# Designing a minibinder against a Flavobacteriales DUF4259 protein

The target is a DUF4259 domain-containing protein from a Flavobacteriales bacterium, and the sequence shown may be just one domain of it. The site combines loops near its N-terminus with several helices, presenting both nonpolar and acidic side chains.

Target sequence: MGAWGTGIFDDDTAYDVLLSLSLADPLEQIEEWFANVADVDHLEYTDGQCVLVSGAVIDAALNGTEYPCDDAETLAEVVTAVKHADPTRLRPVAVMHLERILGDSSELRELWEENEALFAEWEAGIEALIHRLR

Starting binder, 83 residues: SEKARLEARIRELEAEIAALDAEWGPRLAELARMRSSSEGNRVWQEVNREYLRQAHKLDYQLWNAQVNLEQVRIELARSGLNQ

In silico complex, binder last:
Amino acid sequence: MGAWGTGIFDDDTAYDVLLSLSLADPLEQIEEWFANVADVDHLEYTDGQCVLVSGAVIDAALNGTEYPCDDAETLAEVVTAVKHADPTRLRPVAVMHLERILGDSSELRELWEENEALFAEWEAGIEALIHRLR
Amino acid sequence: SEKARLEARIRELEAEIAALDAEWGPRLAELARMRSSSEGNRVWQEVNREYLRQAHKLDYQLWNAQVNLEQVRIELARSGLNQ
């Protein structure tokens, strides 16, 4: 399956992550994923996708950022739930893990570095997300 | 030619992905029917994570090759060398 663009929801795994949020208490699920990755040095692919989608949902909840998404209804439901739970206290930890995705121990970065045409666009999108959450 | 090499690489990756999907597909499809509950979804996630440990590099290598092939085709069209 895989990716078809540089956007966070341009990857099949992102929709699996989004569905998982919709079946849980989304803010609690985000906290669990952040806790899970806090103990590891290398961000594996699936962990990176969990961090990215979580960051996007927090950004949408706090800042109203629109993310192109083929399942806009589920995204809106998850964002609404996260907004009502107030994700403000998660901004620093979200920024920390998003910065790790762009770092030298991130499988997602390793995969995207092989795409000379699109790497800069992918990286810039995540830097913008980080900026909005600071 | 770089175009021919990328086309051959794409076919190779597609075959590898198809073989992996055939190996894992039946179990993932069986578990997917249980995703409507939190517990069933958790079981699905565990198996899917293991599948992705094997699949994700192939998936991204295929995407990268497709993007690179499109760039080569654009460059060839600009130079009048369509192959």
């Amino acid at each position: 399956m895989g990716a078809w663009g540089t956007g966070i929801f341009d990857d099949d795994t992102a929709y699996d992550v989004l569905l998982s949020l919709s079946l849980a208490d989304p803010l609690e699920q985000i906290e669990e994923w952040f806790a899970n990755v806090a103990d590891v040095d290398h961000l594996e692919y699936t962990d990176g996708q969990c961090v990215l989608v979580s960051g996007a949902v927090i950004d949408a909840a706090l800042n109203g950022t629109e993310y192109p998404c083929d399942d806009a209804e589920t995204l809106a439901e998850v964002v609404t739930a996260v907004k009502h739970a107030d994700p403000t206290r998660l901004r620093p930890v979200a920024v920390m893990h998003l910065e790790r995705i762009l770092g030298d121990s991130s499988e997602l970065r390793e995969l995207w570095e092989e795409n000379e045409a699109l790497f800069a666009e992918w990286e810039a999108g995540i830097e913008a997300l980080i900026h909005r959450l600071r | 030619s770089e175009k021919a090499r990328l086309e051959a690489r794409i076919r190779e990756l597609e075959a590898e992905i198809a073989a992996l999907d055939a190996e894992w597909g039946p179990r993932l499809a069986e578990l997917a029917r249980m995703r409507s509950s939190s517990e069933g979804n958790r079981v699905w996630q565990e198996v899917n994570r293991e599948y992705l440990r094997q699949a994700h590099k192939l998936d991204y290598q295929l995407w990268n090759a497709q993007v690179n092939l499109e760039q080569v085709r654009i460059e060839l069209a600009r130079s009048g060398l369509n192959q």

The binder meets this site mainly through its second helix, home to every position changed below except loop residue 35. Each mutant is made from, and compared with, the best design so far, called the parent. All structures and outcomes here are model predictions, with no experiment behind them.

## The middle of the helix and the neighboring loop

H56L is expected to reduce affinity sharply. In the parent, H56 rests against the target's Y45, E107 and L111 and hydrogen bonds to E107. Leucine cannot make that bond, which may matter, but the mutant has no reliable binding pose to inspect.

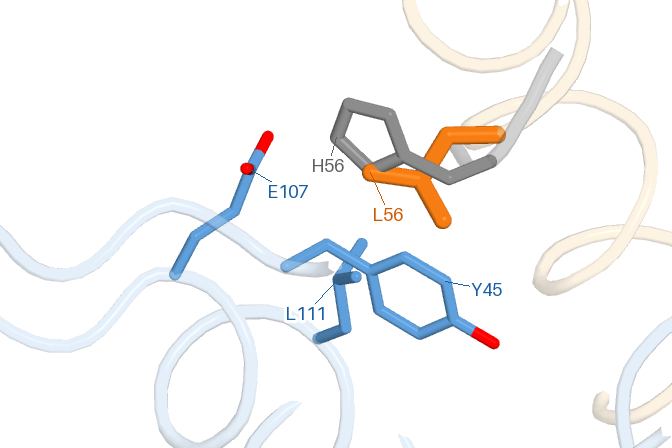
Binder change H56L beside the target's Y45, E107 and L111, with the old side chain in gray, the new one in orange and target residues in blue. These views use one predicted model apiece and draw its polar contacts as dashes; the discussion ignores those that don't recur across predictions.

R49Q ranks much lower than the parent. The binder's R49 lies against the target's T46 and forms a salt bridge with D47. Neutral glutamine gives up that charge pairing, a plausible reason why the model cannot place the mutant with confidence.

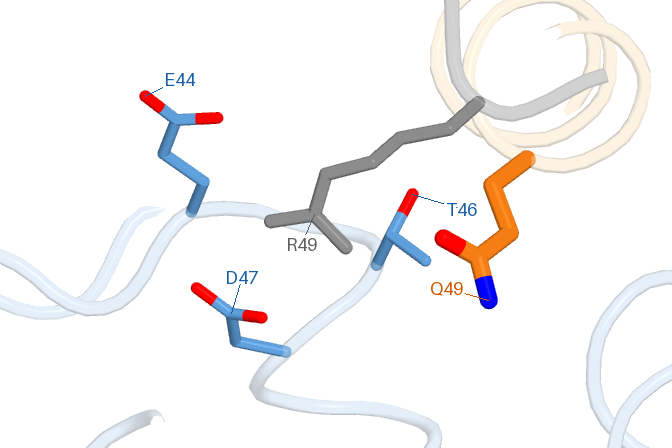
R49Q overlaid on the parent's pose, with the target's E44, T46 and D47.

With R35Y, N41S, N48H and K57M together, computed binding goes down steeply. Position 35 loses its salt bridge to the target's D16 and its contact with L19, while position 41 lets go of the target's S20 and L23. H48 finds no stable partner where asparagine only grazed the target's D16, and M57 keeps lysine's contact with the target's L111. New links to the target's G2, E114 and E116 apparently fail to offset these and other losses.

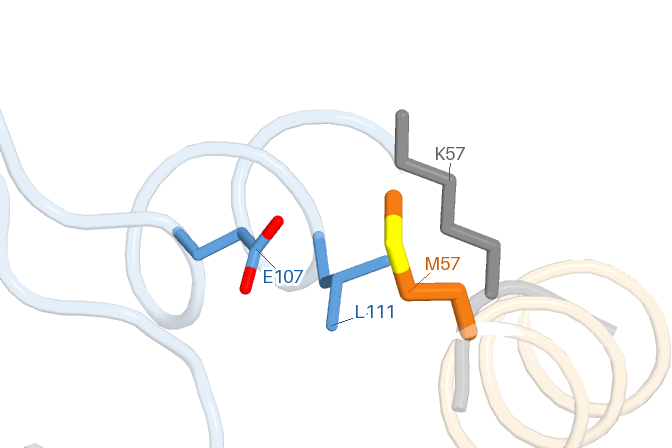
K57M with the target's E107 and L111.

H56K is inferior by the score. Lysine still touches the target's Y45 but loses histidine's contacts with E107 and L111, and the binder's D59 slips off the target's G2. A positive charge might seem a good match for the target's E107, yet no salt bridge appears. The compact ring probably fits this parent better.

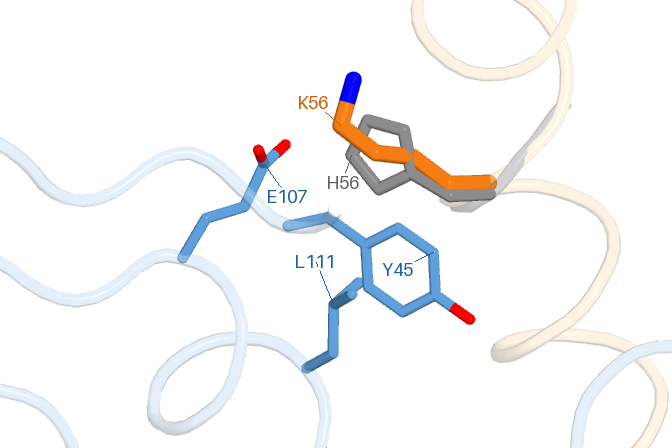
H56K with the target's Y45, E107 and L111.

## The aromatic residues and their flanks

The combination of Y60K, W63M, N64M and V67S ranks lower. In the parent, Y60 and W63 cover a largely nonpolar patch formed by the target's A3, W4, Y45, L111, W112 and L118. N64 hydrogen bonds to the target's N115 and L111 backbone, and V67 touches the target's L118.

In the mutant the binder shifts: K60 pairs with the target's E44 and D47, M64 moves to the target's D16 and V17, and M63 and S67 make no lasting contact. The new salt bridges seem a poor trade for the nonpolar patch.

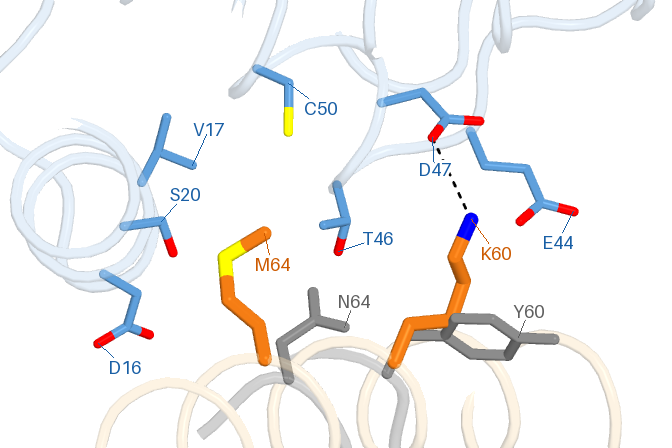
Y60K and N64M, with the parent overlaid on the new pose, and the target's D16, V17, S20, E44, T46, D47 and C50.

Making R35P, K57D, W63H and Q71I at once is expected to reduce affinity greatly. No dependable pose emerges. Histidine offers less nonpolar surface to the target's W4 and W112 than tryptophan does, and the first two changes strip positive charge from a binder facing an acidic target. Q71 only skims the target's A117 in the parent, so it has little to lose.

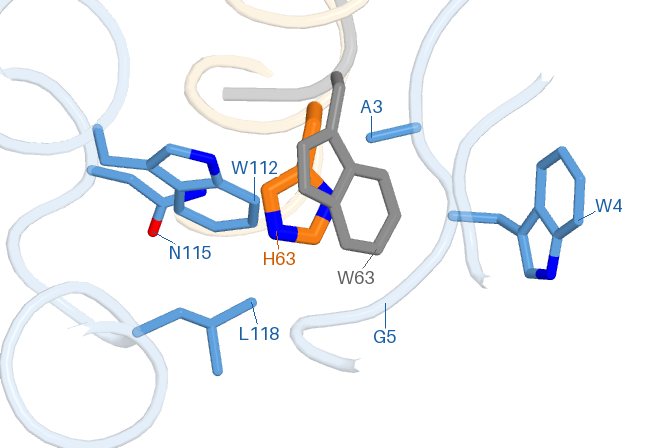
W63H overlaid on the parent's pose, with the target's A3, W4, G5, W112, N115 and L118.

The mutant carrying R49E, R53N, Y60N and N64L is far inferior by the score, and its placement is uncertain. It removes the arginines that pair with the target's D47 and E44, shrinks the side chain covering the target's L111 and W112, and discards the hydrogen-bonding amide at 64. Any of these could be responsible.

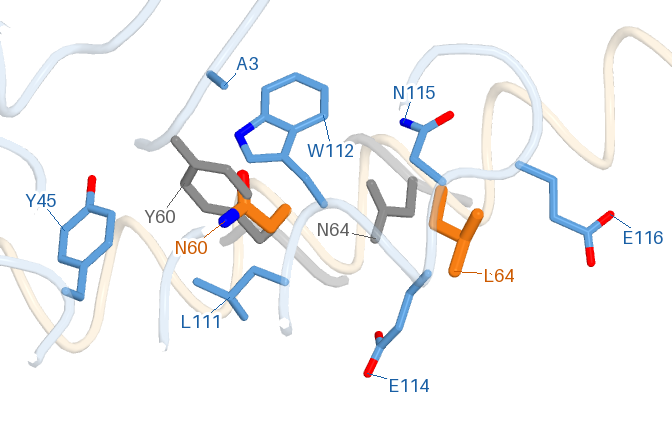
Y60N and N64L overlaid on the parent's pose, with the target's A3, Y45, L111, W112, E114, N115 and E116.

Computed binding goes down with R49Y. Tyrosine preserves the contact with the target's T46 but cannot form the salt bridge to D47. Together with R49Q, this suggests that the parent benefits from a positive charge here.

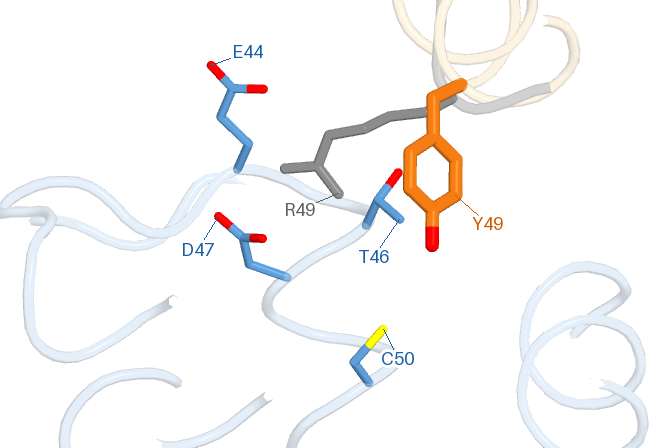
R49Y with the target's E44, T46, D47 and C50.

N41Q, K57L, Y60M and W63I together rank far lower, with no trustworthy pose. Both aromatic rings over the target's W112 become aliphatic chains, while the residues touching the target's S20 and L111 change too. The individual effects cannot be separated.

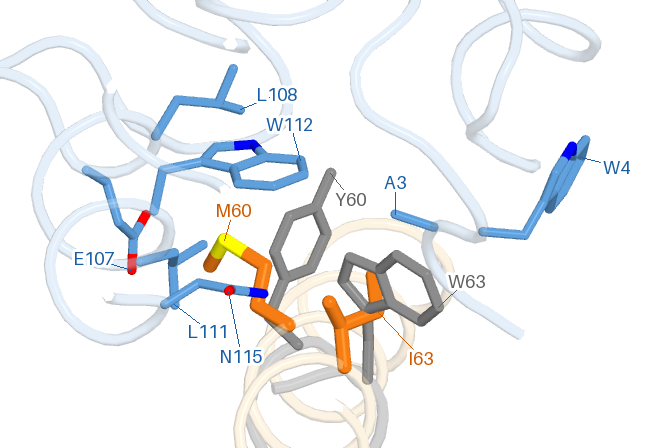
Y60M and W63I overlaid on the parent's pose, with the target's A3, W4, E107, L108, L111, W112 and N115.

For R35Y, R49G, Q61M and W63I, computed binding again goes down a long way, and the pose is unresolved. The arginines that pair with the target's D16 and D47 are gone, and isoleucine may be too small to replace tryptophan against the target's W4. Q61 makes only glancing contact with the target's E114 in the parent.

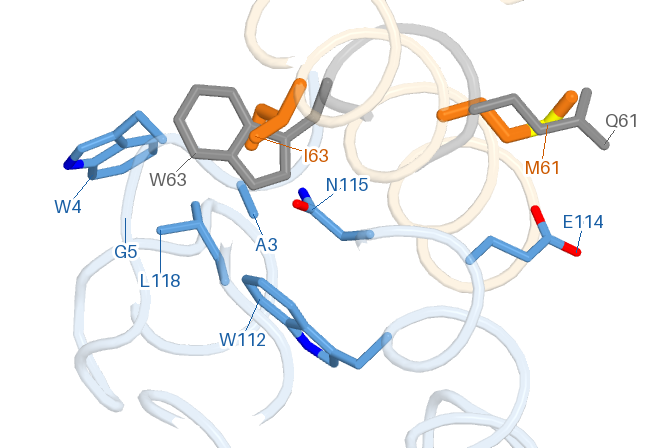
W63I and Q61M overlaid on the parent's pose, with the target's A3, W4, G5, W112, E114, N115 and L118.

## The loop arginine and the face of the helix

R35K is expected to reduce affinity. Lysine keeps the charge but holds neither of arginine's partners, the target's D16 and L19. The binder shifts, pulling its N41 and W44 off the target, although its K57 gains a salt bridge to the target's E107 and its Y60 and N68 also find new contacts. Arginine's reach and broad guanidinium group may help hold this parent in place.

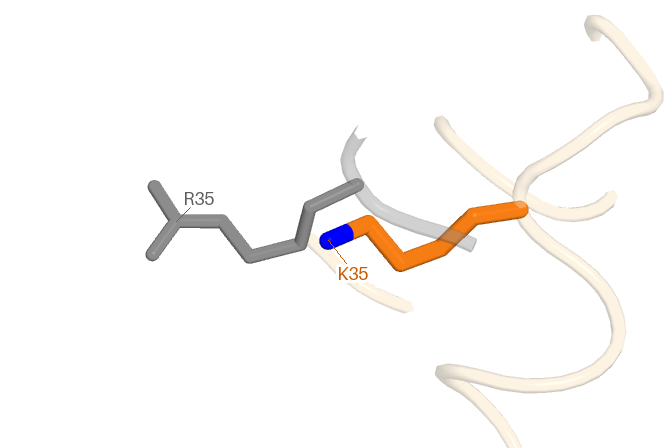
R35K, with the parent overlaid on the new pose and no target residue near enough to draw.

A mutant with R35Y, K57R, D59S and Y60I ranks much lower and cannot be positioned reliably. It forfeits the loop's salt bridge and tyrosine's hydrogen bonds to the target's D11 and Q49. It also alters the side chains touching the target's L111 and G2, so the cause remains open.

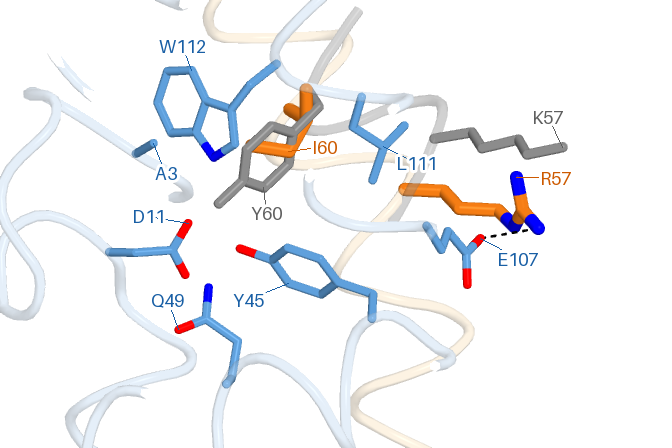
Y60I and K57R with the target's A3, D11, Y45, Q49, E107, L111 and W112.

R49G, L52Y, D59R and V67Y are jointly far inferior by the score. Glycine removes the salt bridge to the target's D47 and tends to loosen helices. The other changes put bulkier residues against the target's Y45, G2 and L118. Crowding is possible, though there is no credible pose to confirm it.

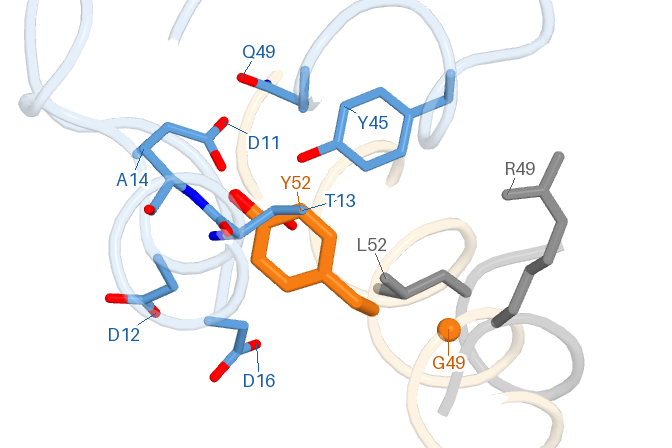
L52Y and R49G overlaid on the parent's pose, with the target's D11, D12, T13, A14, D16, Y45 and Q49.

Combining R35A, K57E, D59E and N64L is expected to reduce affinity substantially. The binder becomes more negative against an acidic partner, and leucine cannot reproduce asparagine's hydrogen bonds to the target's L111 and N115. Both may help explain why the model settles on no clear pose.

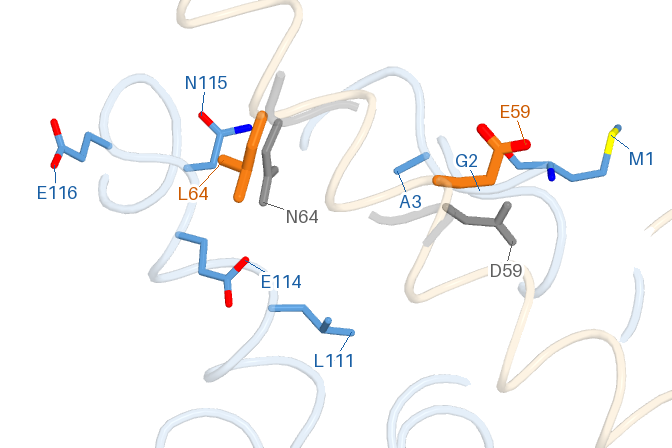
D59E and N64L overlaid on the parent's pose, with the target's M1, G2, A3, L111, E114, N115 and E116.

## The target's N-terminus and the surface around L111

H56L, D59S, W63F and V67S together rank higher. L56 keeps the target's Y45, gives up E107 and L111, and picks up M1, which the binder's S59 and L52 now touch as well. F63 retains tryptophan's partners and adds the target's G5. S67 stays against the target's L118 while hydrogen bonding to N115, and the binder's N68 reaches the target's E114 backbone.

The binder's R35 loses its contacts and N41 its hydrogen bond, so the gain may come from enclosing the target's M1 and bonding to the loop around its N115. No single change can take the credit. H56L fares badly alone, so its effect evidently depends on its neighbors. This mutant becomes the parent.

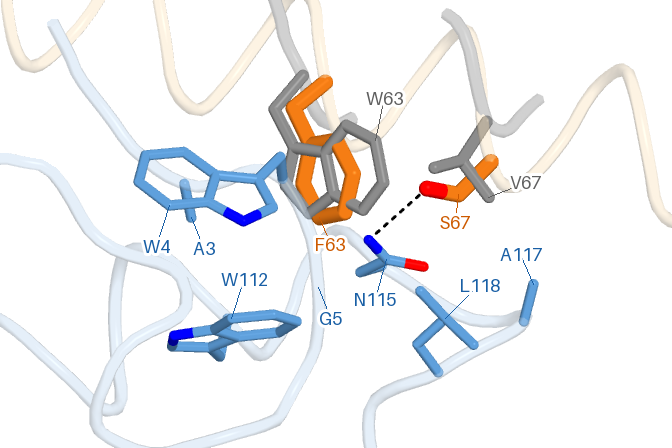
W63F and V67S with the target's A3, W4, G5, W112, N115, A117 and L118.

Y60M is expected to enhance affinity. Methionine keeps the contacts with the target's Y45, L111 and W112 but drops G2, A3 and the hydrogen bond to D11. Meanwhile the binder's A55 comes to rest on the target's M1. A flexible nonpolar chain may let the helix settle more snugly, a benefit not seen when Y60M came with other changes in the earlier parent. The change is carried forward.

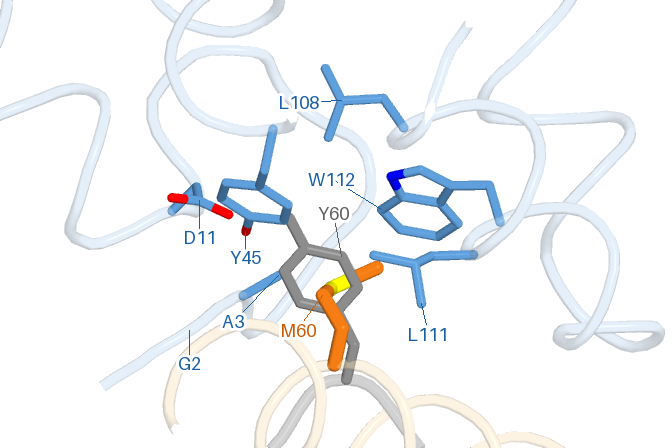
Y60M with the target's G2, A3, D11, Y45, L108, L111 and W112.

With Q61R, computed binding goes up. Glutamine only brushes the target's L111 and E114, whereas arginine lies against L111 and forms a salt bridge with E114. Its long stem and charged tip seem well matched to a leucine beside a glutamate. R61 joins the parent.

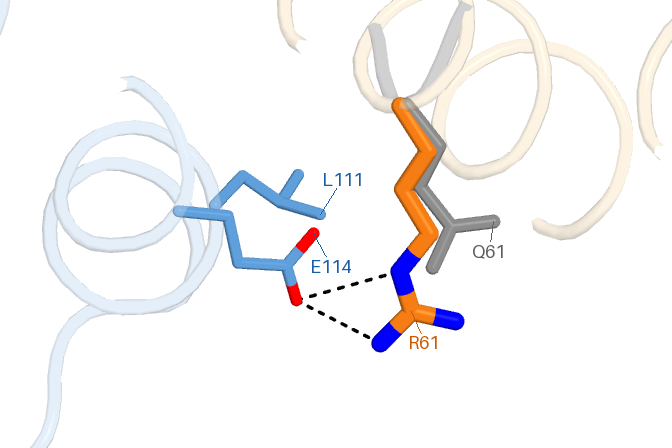
Q61R with the target's L111 and E114.

The set of L52F, S59R, M60R and F63R ranks far lower and yields no convincing pose. It enlarges residues that touch the target's M1 and puts arginines where nonpolar side chains cover the target's W4, L111 and W112. Burying charge there is likely to be costly, even on an acidic protein.

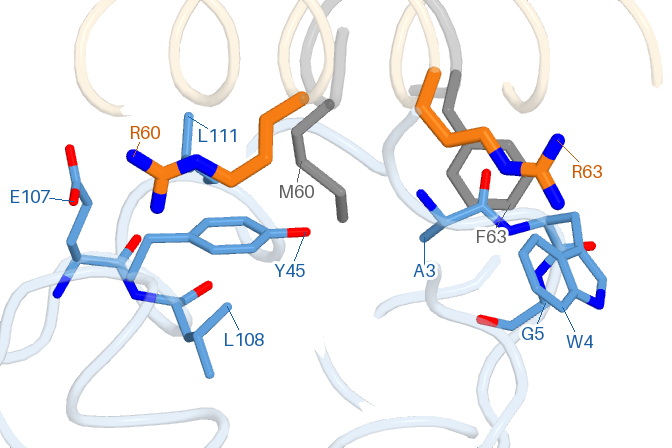
F63R and M60R overlaid on the parent's pose, with the target's A3, W4, G5, Y45, E107, L108 and L111.

N41D ranks about level with the parent, which is kept. Neither asparagine nor aspartate makes a persistent contact with the target, which probably explains why the added charge matters so little.

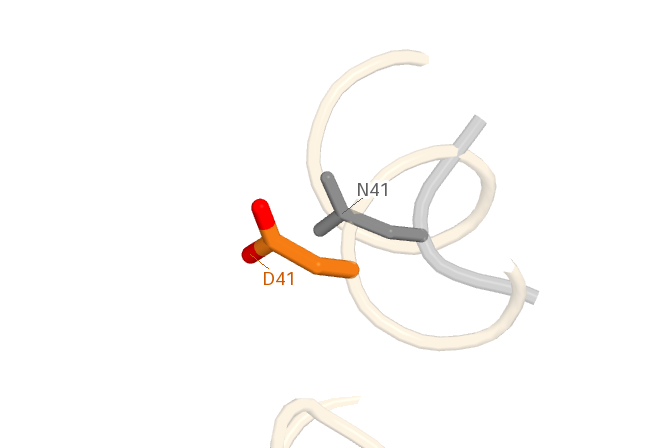
N41D, with no target residue near enough to draw.

## What this target wants from a binder

The best design carries H56L, D59S, Y60M, Q61R, W63F and V67S. It ranks far higher than the starting binder, and its interface is predicted with confidence.

Final sequence: SEKARLEARIRELEAEIAALDAEWGPRLAELARMRSSSEGNRVWQEVNREYLRQALKLSMRLFNAQSNLEQVRIELARSGLNQ

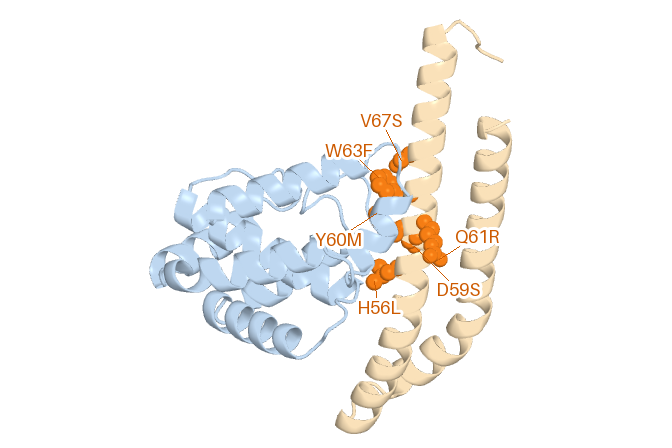
The final complex, with the target in pale blue, the binder in pale orange and side chains that differ from the start as orange spheres.

The predictions favor an interface carried by binder positions 52 to 71 of the second helix. Small or aliphatic side chains, here L52, A55, L56 and S59, surround the target's M1. Flexible, nonpolar M60 covers the target's Y45, L111 and W112, and aromatic F63 sits against the target's A3, W4, W112 and L118. Support for L56, S59, F63 and S67 comes only as a group.

At the rim, the predictions favor polar residues with specific partners. R61 pairs with the target's E114, while N64, S67 and N68 hydrogen bond to the target's N115 and nearby backbone, and Q71 rests on the target's A117. Arginines at 35 and 49 matter in the starting design but make no steady contact in the final one.

The patterns to avoid, all seen in mutants with several changes, are charge at 60 or 63, loss of the aromatic ring at 63, a nonpolar residue at 64 and extra bulk at 52 and 59. The predictions favor keeping the center nonpolar and placing positive charge at the edge, within reach of an acidic side chain.